# A helical minibinder against phosphonoformate cytidylyltransferase

A binder for this site on phosphonoformate cytidylyltransferase from Streptomyces viridochromogenes must cover nonpolar surface amid charges of both signs. The target's L21, L24, A82 and several prolines lie among glutamates and arginines, so side chains must fit the former without stranding the latter. All structures and binding effects here are inferred by computation, not observed.

Target sequence: MSAEQIAGTGVIHGRFQPLHLGHLEYLLAGAERCRTLVVGITNPDPWTTTEETTDPERGLPESNPCTFYERYLMVEGALTEAGVSHERLRIVPFPHSFPERLAHYAPADARYFVTVYDDWGDAKLDRFHALGLRTEVMWRRTDKPVSGGRVRRSIAEGQPWEHLVPPAVARVVKECGIDERIRA

The 67-residue starting binder: MPFRRFRRQLLEQVNRFFERFRTSDDDERRREAADIFRIAARLLRRVSRNDENIERLLRRRARAIER

This is the structural model for those sequences.
């Protein structure tokens, strides 16, 4: 395997409210492109929820039912059950609002993997590029078959939802009572 | 191997949804099922390396849902 195609450290970030199958595809694609994958969980502190995104809905409590630790368990469980060894993973808070602080949580010289589905993804690329971060676009697609909102709405409405998430995530949702929390 | 358990559990999850909605007249539900099978096929390709039978099955189910 050629080492020049693989980054030493790759960075992917997401909200994971909860982690769903679309996220897992993205995370596995990143894991294939680096030796160490840093997974940044955004919105680690509810008092700073609006700074990486301008979408006010993403900051609402009902849009963020999962704690940081629950999302840590989701990322860890989903990737390890899919075969990514623990030794290759670093799971960190990601203060999306303060790009200059990224070196506190991930190496600044890492390769930042991005997928683009809409103008928000392009804006993120522009922001990262303006900061001198090394980025790699893994794909551009217009179809987004799963979203965190779709999962949360299905739970809230009593509709089937387990097919939308990795098996480890379904277990975390049920064991931590996240599904009950959403319905309350 | 953890891949075999993951593969089995993922297939069970998506197949339950498929069986519930495979004959639905609801186009949105059928499209969701097809999209989920396509994601599952891509995921299993990444973790299995050489599981053509399962990939073929999932692609066939996605096409069948759309027709």

The binder meets the target through helices 1 and 2. Each mutant is made from, and compared with, the current lead, which is initially the starting binder.

## The two contact helices

Within the binder, A40R greatly decreases predicted affinity. A40, in helix 2, has no steady target contact, and the mutant yields no reliable model of the complex. A long, charged side chain may be hard to accommodate here.

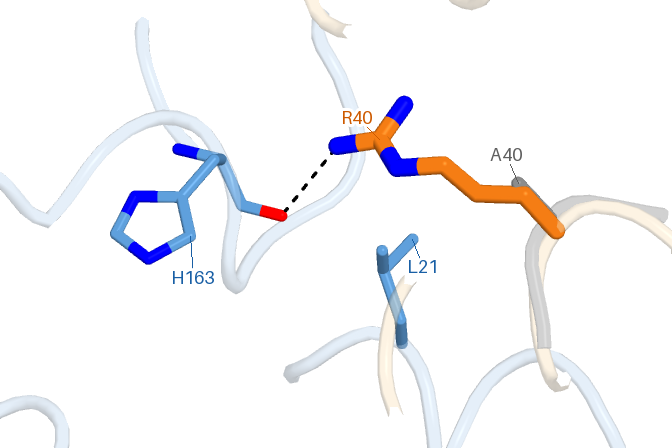
A40R near the target's L21 and H163, with the old side chain gray, the new one orange and target residues blue. Here and below, any dashes link polar atoms that lie close in one sampled model; the description keeps to bonds found in a majority of the models.

When introduced into helix 1, Q9N has little effect on predicted binding, and the lead is unchanged. The shorter amide still rests on the target's P167 but loses the hydrogen bond to R171. That bond seems dispensable, although new packing by the binder's Q13, F17 and F21 may compensate.

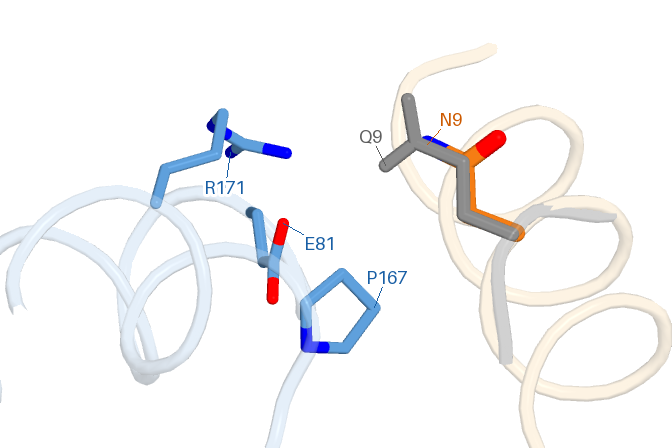
Q9N with the target's E81, P167 and R171.

F6H/R16Y/L43R appears highly detrimental to computed binding, leaving no credible pose. In the lead, F6 lies against the target's L24, E81, A82 and P167, R16 pairs with E162, and L43 covers L21, L24 and E25. Making two nonpolar contacts polar while removing a salt bridge offers several possible causes.

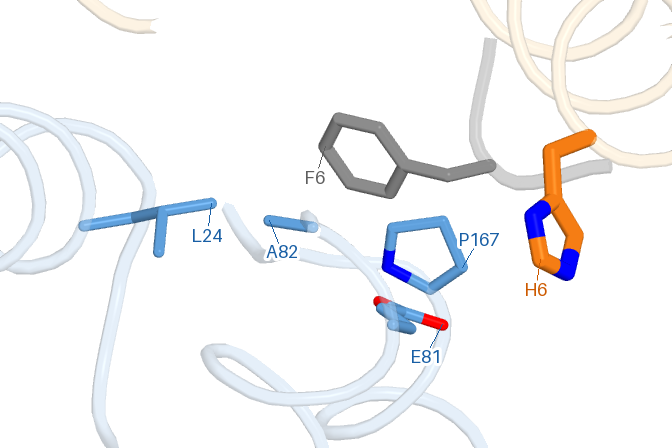
F6H, laid onto the earlier pose, with the target's L24, E81, A82 and P167.

With P2N in place, predicted binding stays about level. Proline at the start of helix 1 only grazes the target's E81, whereas asparagine packs against it. Elsewhere, the binder's F17 gains contact with P160 and R16 loses its salt bridge to E162. The mutation is not kept.

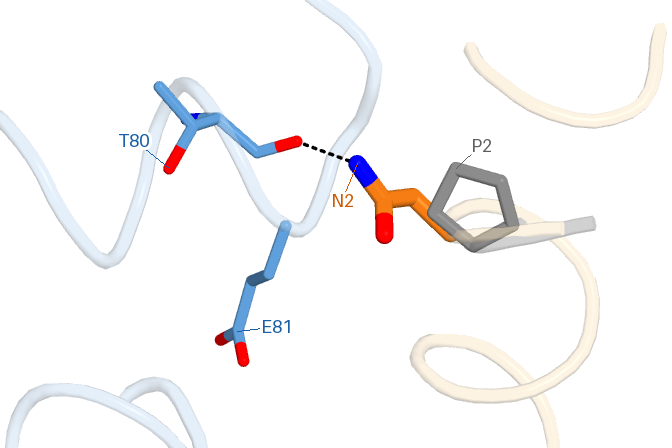
P2N beside the target's T80 and E81.

## The charged border and its nonpolar neighbors

The F21K/I36M/R46Q change sharply decreases predicted affinity, and no dependable complex emerges. The binder's F21 had covered the target's P160, and I36 its H163 and L164. R46 had lain along L28 and A29 and formed a salt bridge with the target's E32, which neutral glutamine cannot replace. The separate costs are unknown.

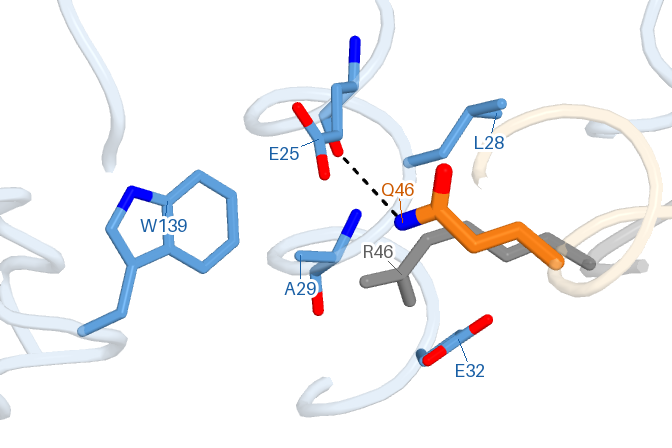
R46Q with the target's E25, L28, A29, E32 and W139.

Introducing Q9E/L10R/L43F severely impairs modelled binding and leaves the pose uncertain. Glutamate might suit the target's R171, the partner of Q9. However, L10 and L43 both packed on the target's L21, and a charge at one position or a rigid ring at the other could disrupt that nonpolar cluster.

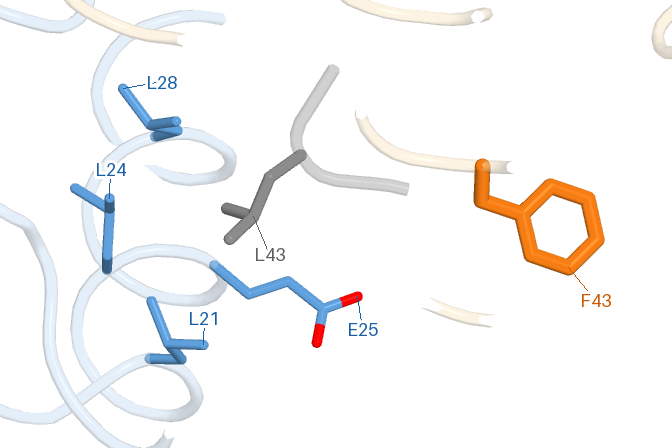
L43F, laid onto the earlier pose, with the target's L21, L24, E25 and L28.

E32L/R42K/R46K appears very harmful to predicted binding, with no trustworthy pose. Leucine cannot reproduce the salt bridge from the binder's E32 to the target's R150, or its hydrogen bond to H163. The lysines retain the charges that paired with the target's E25 and E32, but have less reach than arginine. Any of these differences may matter.

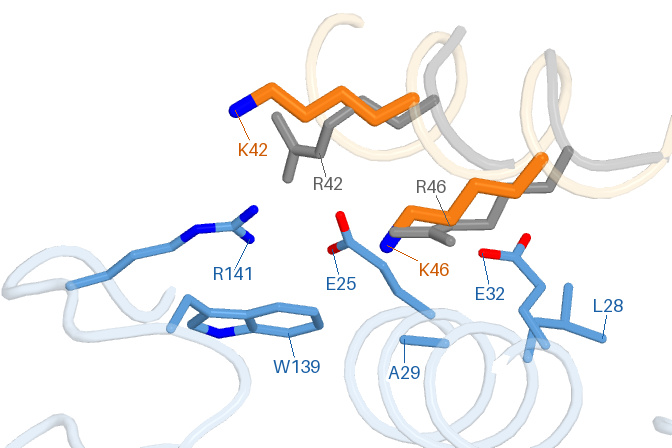
R42K and R46K, laid onto the earlier pose, with the target's E25, L28, A29, E32, W139 and R141.

With Q9Y/R16N/E32W in place, predicted binding falls steeply and the binder finds no convincing position. The replaced residues made polar contacts with the target's R171, E162, R150 and H163. Since Q9N gives up the R171 bond harmlessly, the two missing charges or the added aromatic bulk are likelier causes.

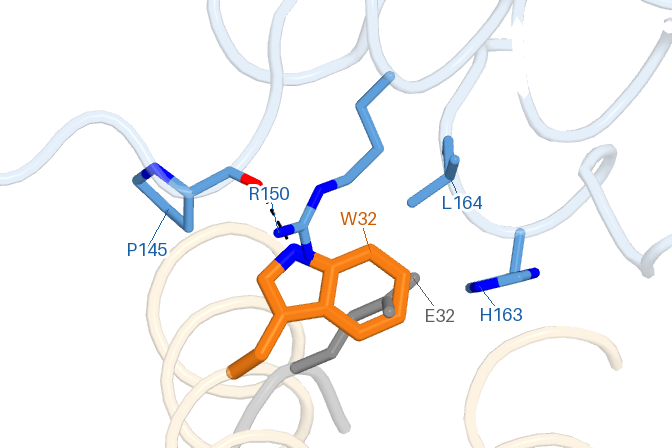
E32W with the target's P145, R150, H163 and L164.

## The leucine patch and the start of helix 1

Within the binder, N15T/L43I/R49P greatly increases predicted affinity, and this mutant becomes the current lead. I43 covers the target's L21, L24 and E25, as leucine did. Position 15 in helix 1 and position 49 in the loop after helix 2 make no steady target contact before or after. Nearby, the binder's F17 shifts from H163 to P160, F21 gains H163, and Q13 packs on E162.

Q9N produces similar gains without benefit, so the contacts explain little. Branched isoleucine may fit better, or proline may stiffen the loop, but no mutation can be credited alone.

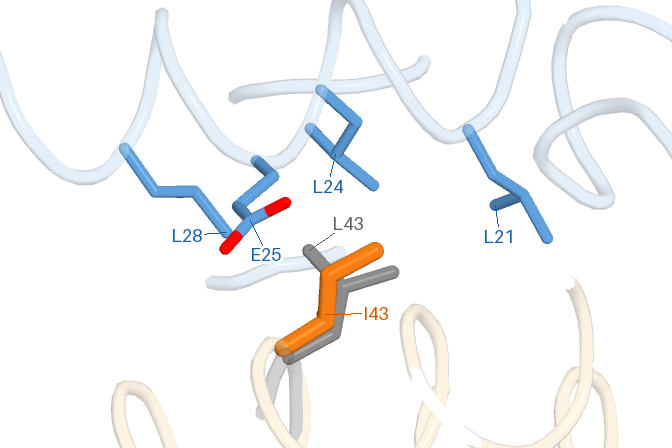
L43I with the target's L21, L24, E25 and L28.

When introduced into this lead, Q9T has essentially no effect on predicted binding and is not retained. Here Q9 only packs on the target's P167, and threonine does the same. A small polar residue apparently suffices.

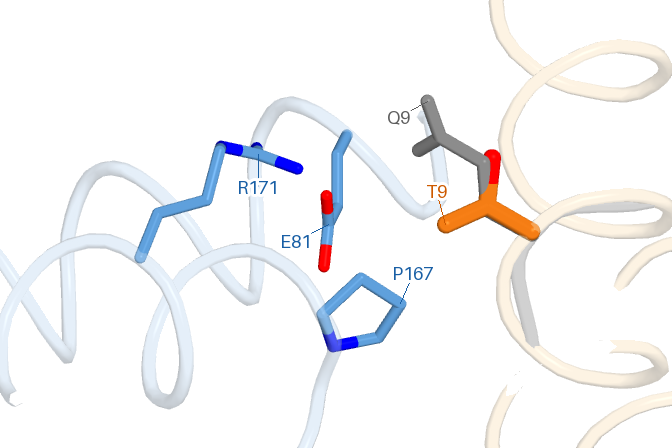
Q9T with the target's E81, P167 and R171.

P2A appears inconsequential for predicted binding, and the lead stands. Neither proline nor alanine holds a steady target contact, so the ring seems to contribute little.

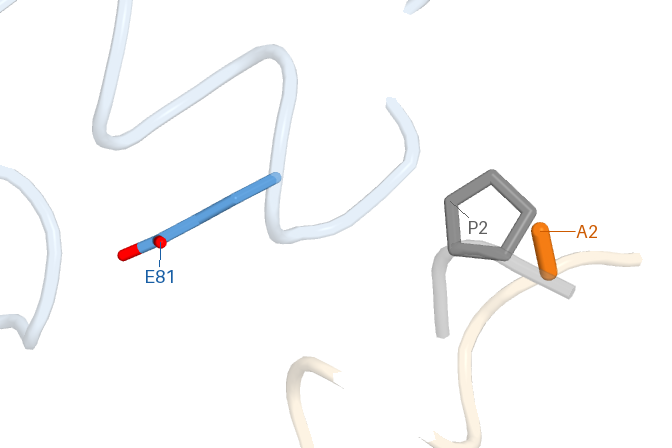
P2A near the target's E81.

With P2K/I43A/R46K in place, computed binding drops greatly and no reliable pose remains. Position 2 has so far been tolerant, which directs suspicion to helix 2. Alanine lacks the bulk with which I43 covered the target's L21, L24 and E25, and lysine may not reproduce the salt bridge from R46 to the target's E32.

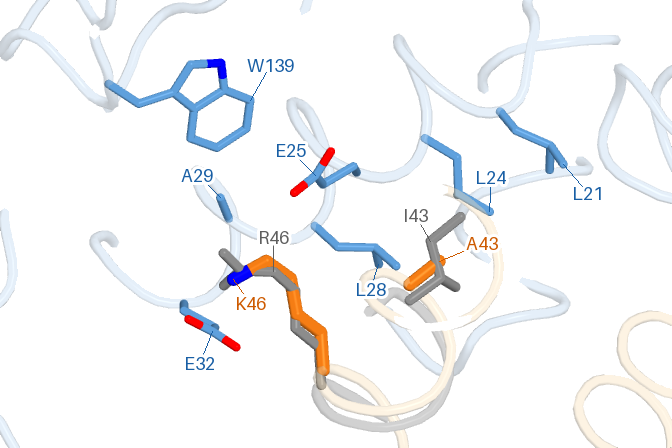
I43A and R46K with the target's L21, L24, E25, L28, A29, E32 and W139.

The P2V change leaves predicted affinity about the same and is set aside. Valine brushes the target's E81, where proline had no steady contact, and so light a touch probably adds little.

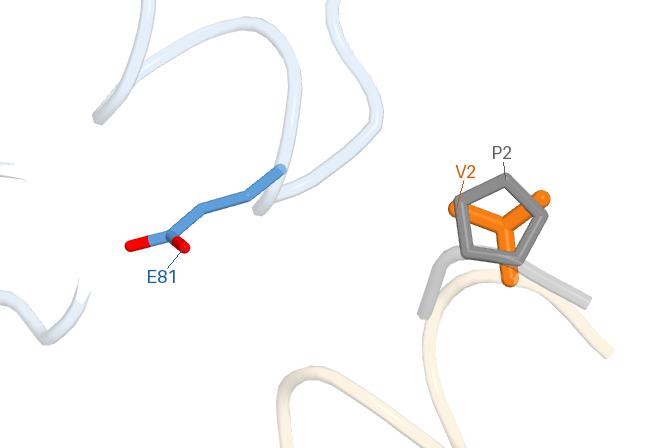
P2V beside the target's E81.

## Around the target's A82 and P145

Introducing R16Y/D35E/V47K strongly impairs predicted binding. Y16 loses the salt bridge to the target's E162. E35 keeps the contact with P145 and no longer sits close to the like-charged D143. K47 only skims A82 and G83, where valine packed on A82, and the binder's I43 loses L21. New contacts by F17 and R46 apparently cannot offset the missing ion pair and poorer nonpolar fit.

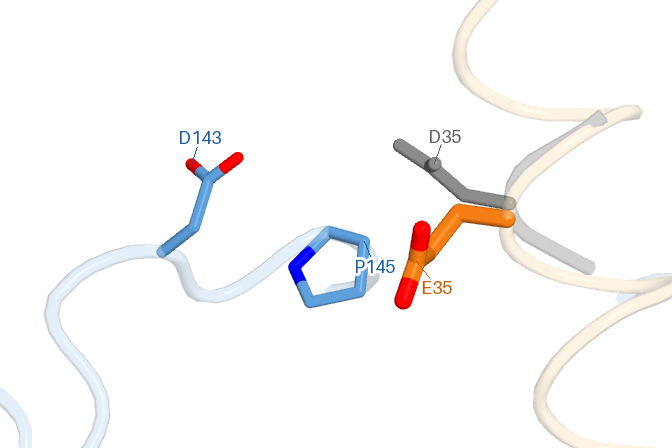
D35E with the target's D143 and P145.

V47F appears detrimental to predicted binding. At the end of helix 2, the ring keeps valine's contact with the target's A82 and adds L28. Yet the binder's F6 loses P167, I36 loses H163 and I43 loses L21. The larger residue probably gains its local contact by unseating both helices.

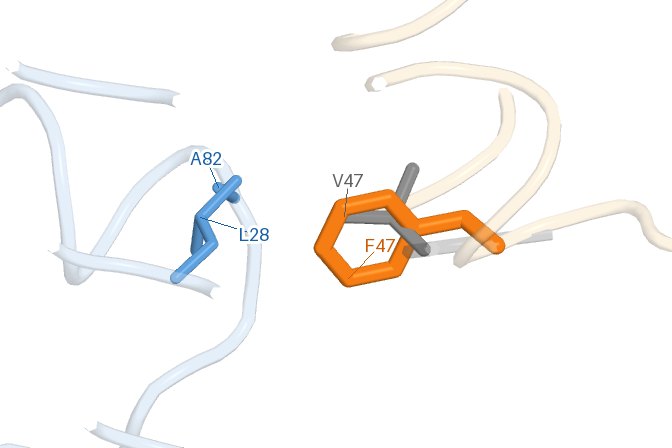
V47F with the target's L28 and A82.

With I39L in place, predicted binding rises, and the mutant becomes the current lead. Leucine, midway along helix 2, retains the target's L21 and P145 and also reaches E25. The binder's I36 gains P145, and R29 moves clear of the like-charged R150, although the binder's E32 loses L164. Moving the branch one carbon outward plausibly improves the fit without adding volume.

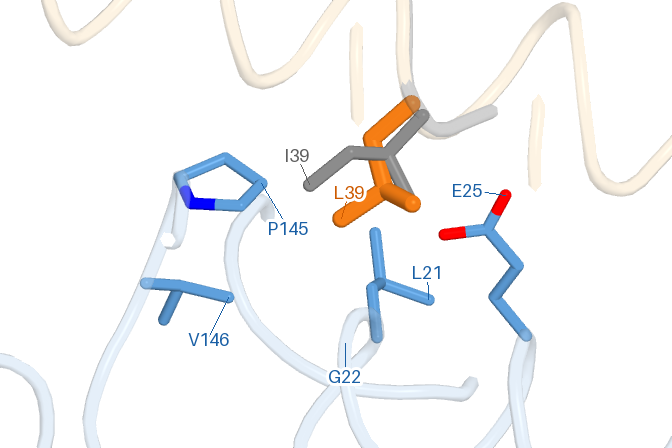
I39L with the target's L21, G22, E25, P145 and V146.

Within the binder, F3L scarcely alters predicted affinity and is not carried forward. Phenylalanine, early in helix 1, covers the target's A82 and G83. Leucine keeps only A82, while the binder's V47 picks up L28. An aromatic ring seems unnecessary at this edge.

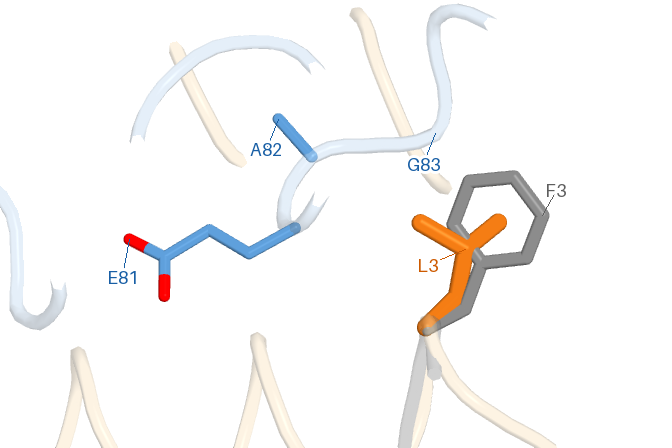
F3L with the target's E81, A82 and G83.

When introduced into the lead, D35A/A40R/E55Q greatly impairs predicted binding. A35 still touches the target's P145, and position 55, in helix 3, stays off the interface. Unlike alanine, R40 packs on the target's L21 and H163 and hydrogen-bonds to the H163 backbone. However, the binder's L10 loses L21 and P167, Q13 loses its bond to the E162 backbone, and R29 again approaches R150. Because A40R also fares badly alone, it is the likeliest cause, perhaps by displacing helix 1.

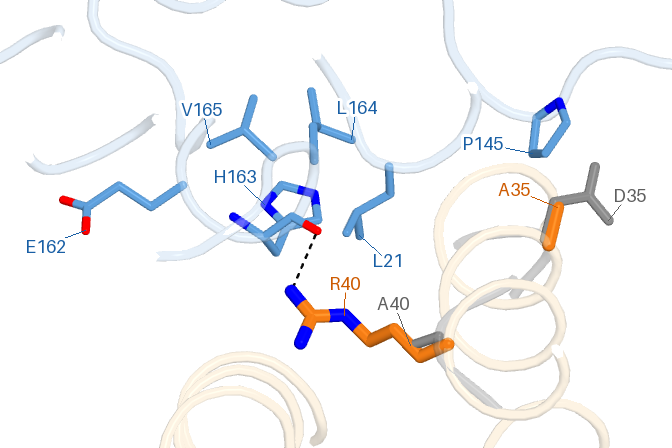
D35A and A40R with the target's L21, P145, E162, H163, L164 and V165.

## What the site asks of a binder

The best design carries N15T/I39L/L43I/R49P. Its interface is modelled with confidence, and it is predicted to bind far better than the starting binder.

Its sequence: MPFRRFRRQLLEQVTRFFERFRTSDDDERRREAADIFRLAARILRRVSPNDENIERLLRRRARAIER

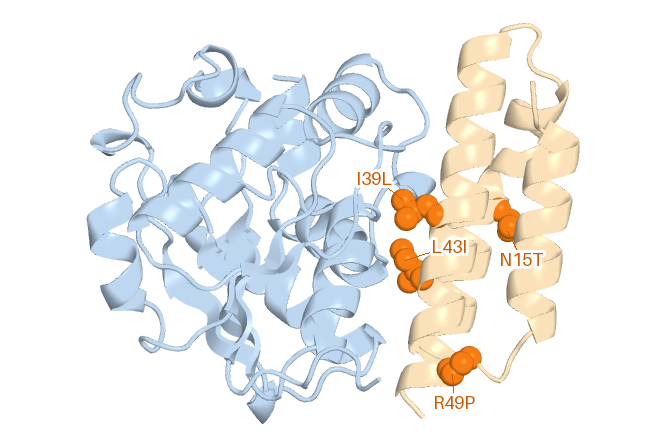
The final complex, with the target pale blue, the binder pale orange and side chains that differ from the start as orange spheres.

The predictions favor medium-sized aliphatic residues along helix 2. The binder's L39 and I43 cover the target's L21, L24 and E25, and I36 lies against P145, V146, H163 and L164. Position 40 does better with alanine than arginine, and position 47 with valine than phenylalanine. On helix 1, nonpolar F6 and L10 meet the target's leucines and P167, F17 and F21 cover P160 and H163, and Q13 hydrogen-bonds to the backbone of E162 and V165.

Around this core, the models favor keeping complementary charges: the binder's R16, R42 and R46 opposite the target's E162, E25 and E32, and the binder's E32 beside R150. These residues are changed only in combinations, so their individual worth is uncertain. T15 and P49 likewise share their credit with I43. Positions 2, 3 and 9 tolerate the single substitutions tried.

The predictions argue against placing charge on the nonpolar patch, hollowing out its packing, or adding bulk that wins one local contact while loosening several others.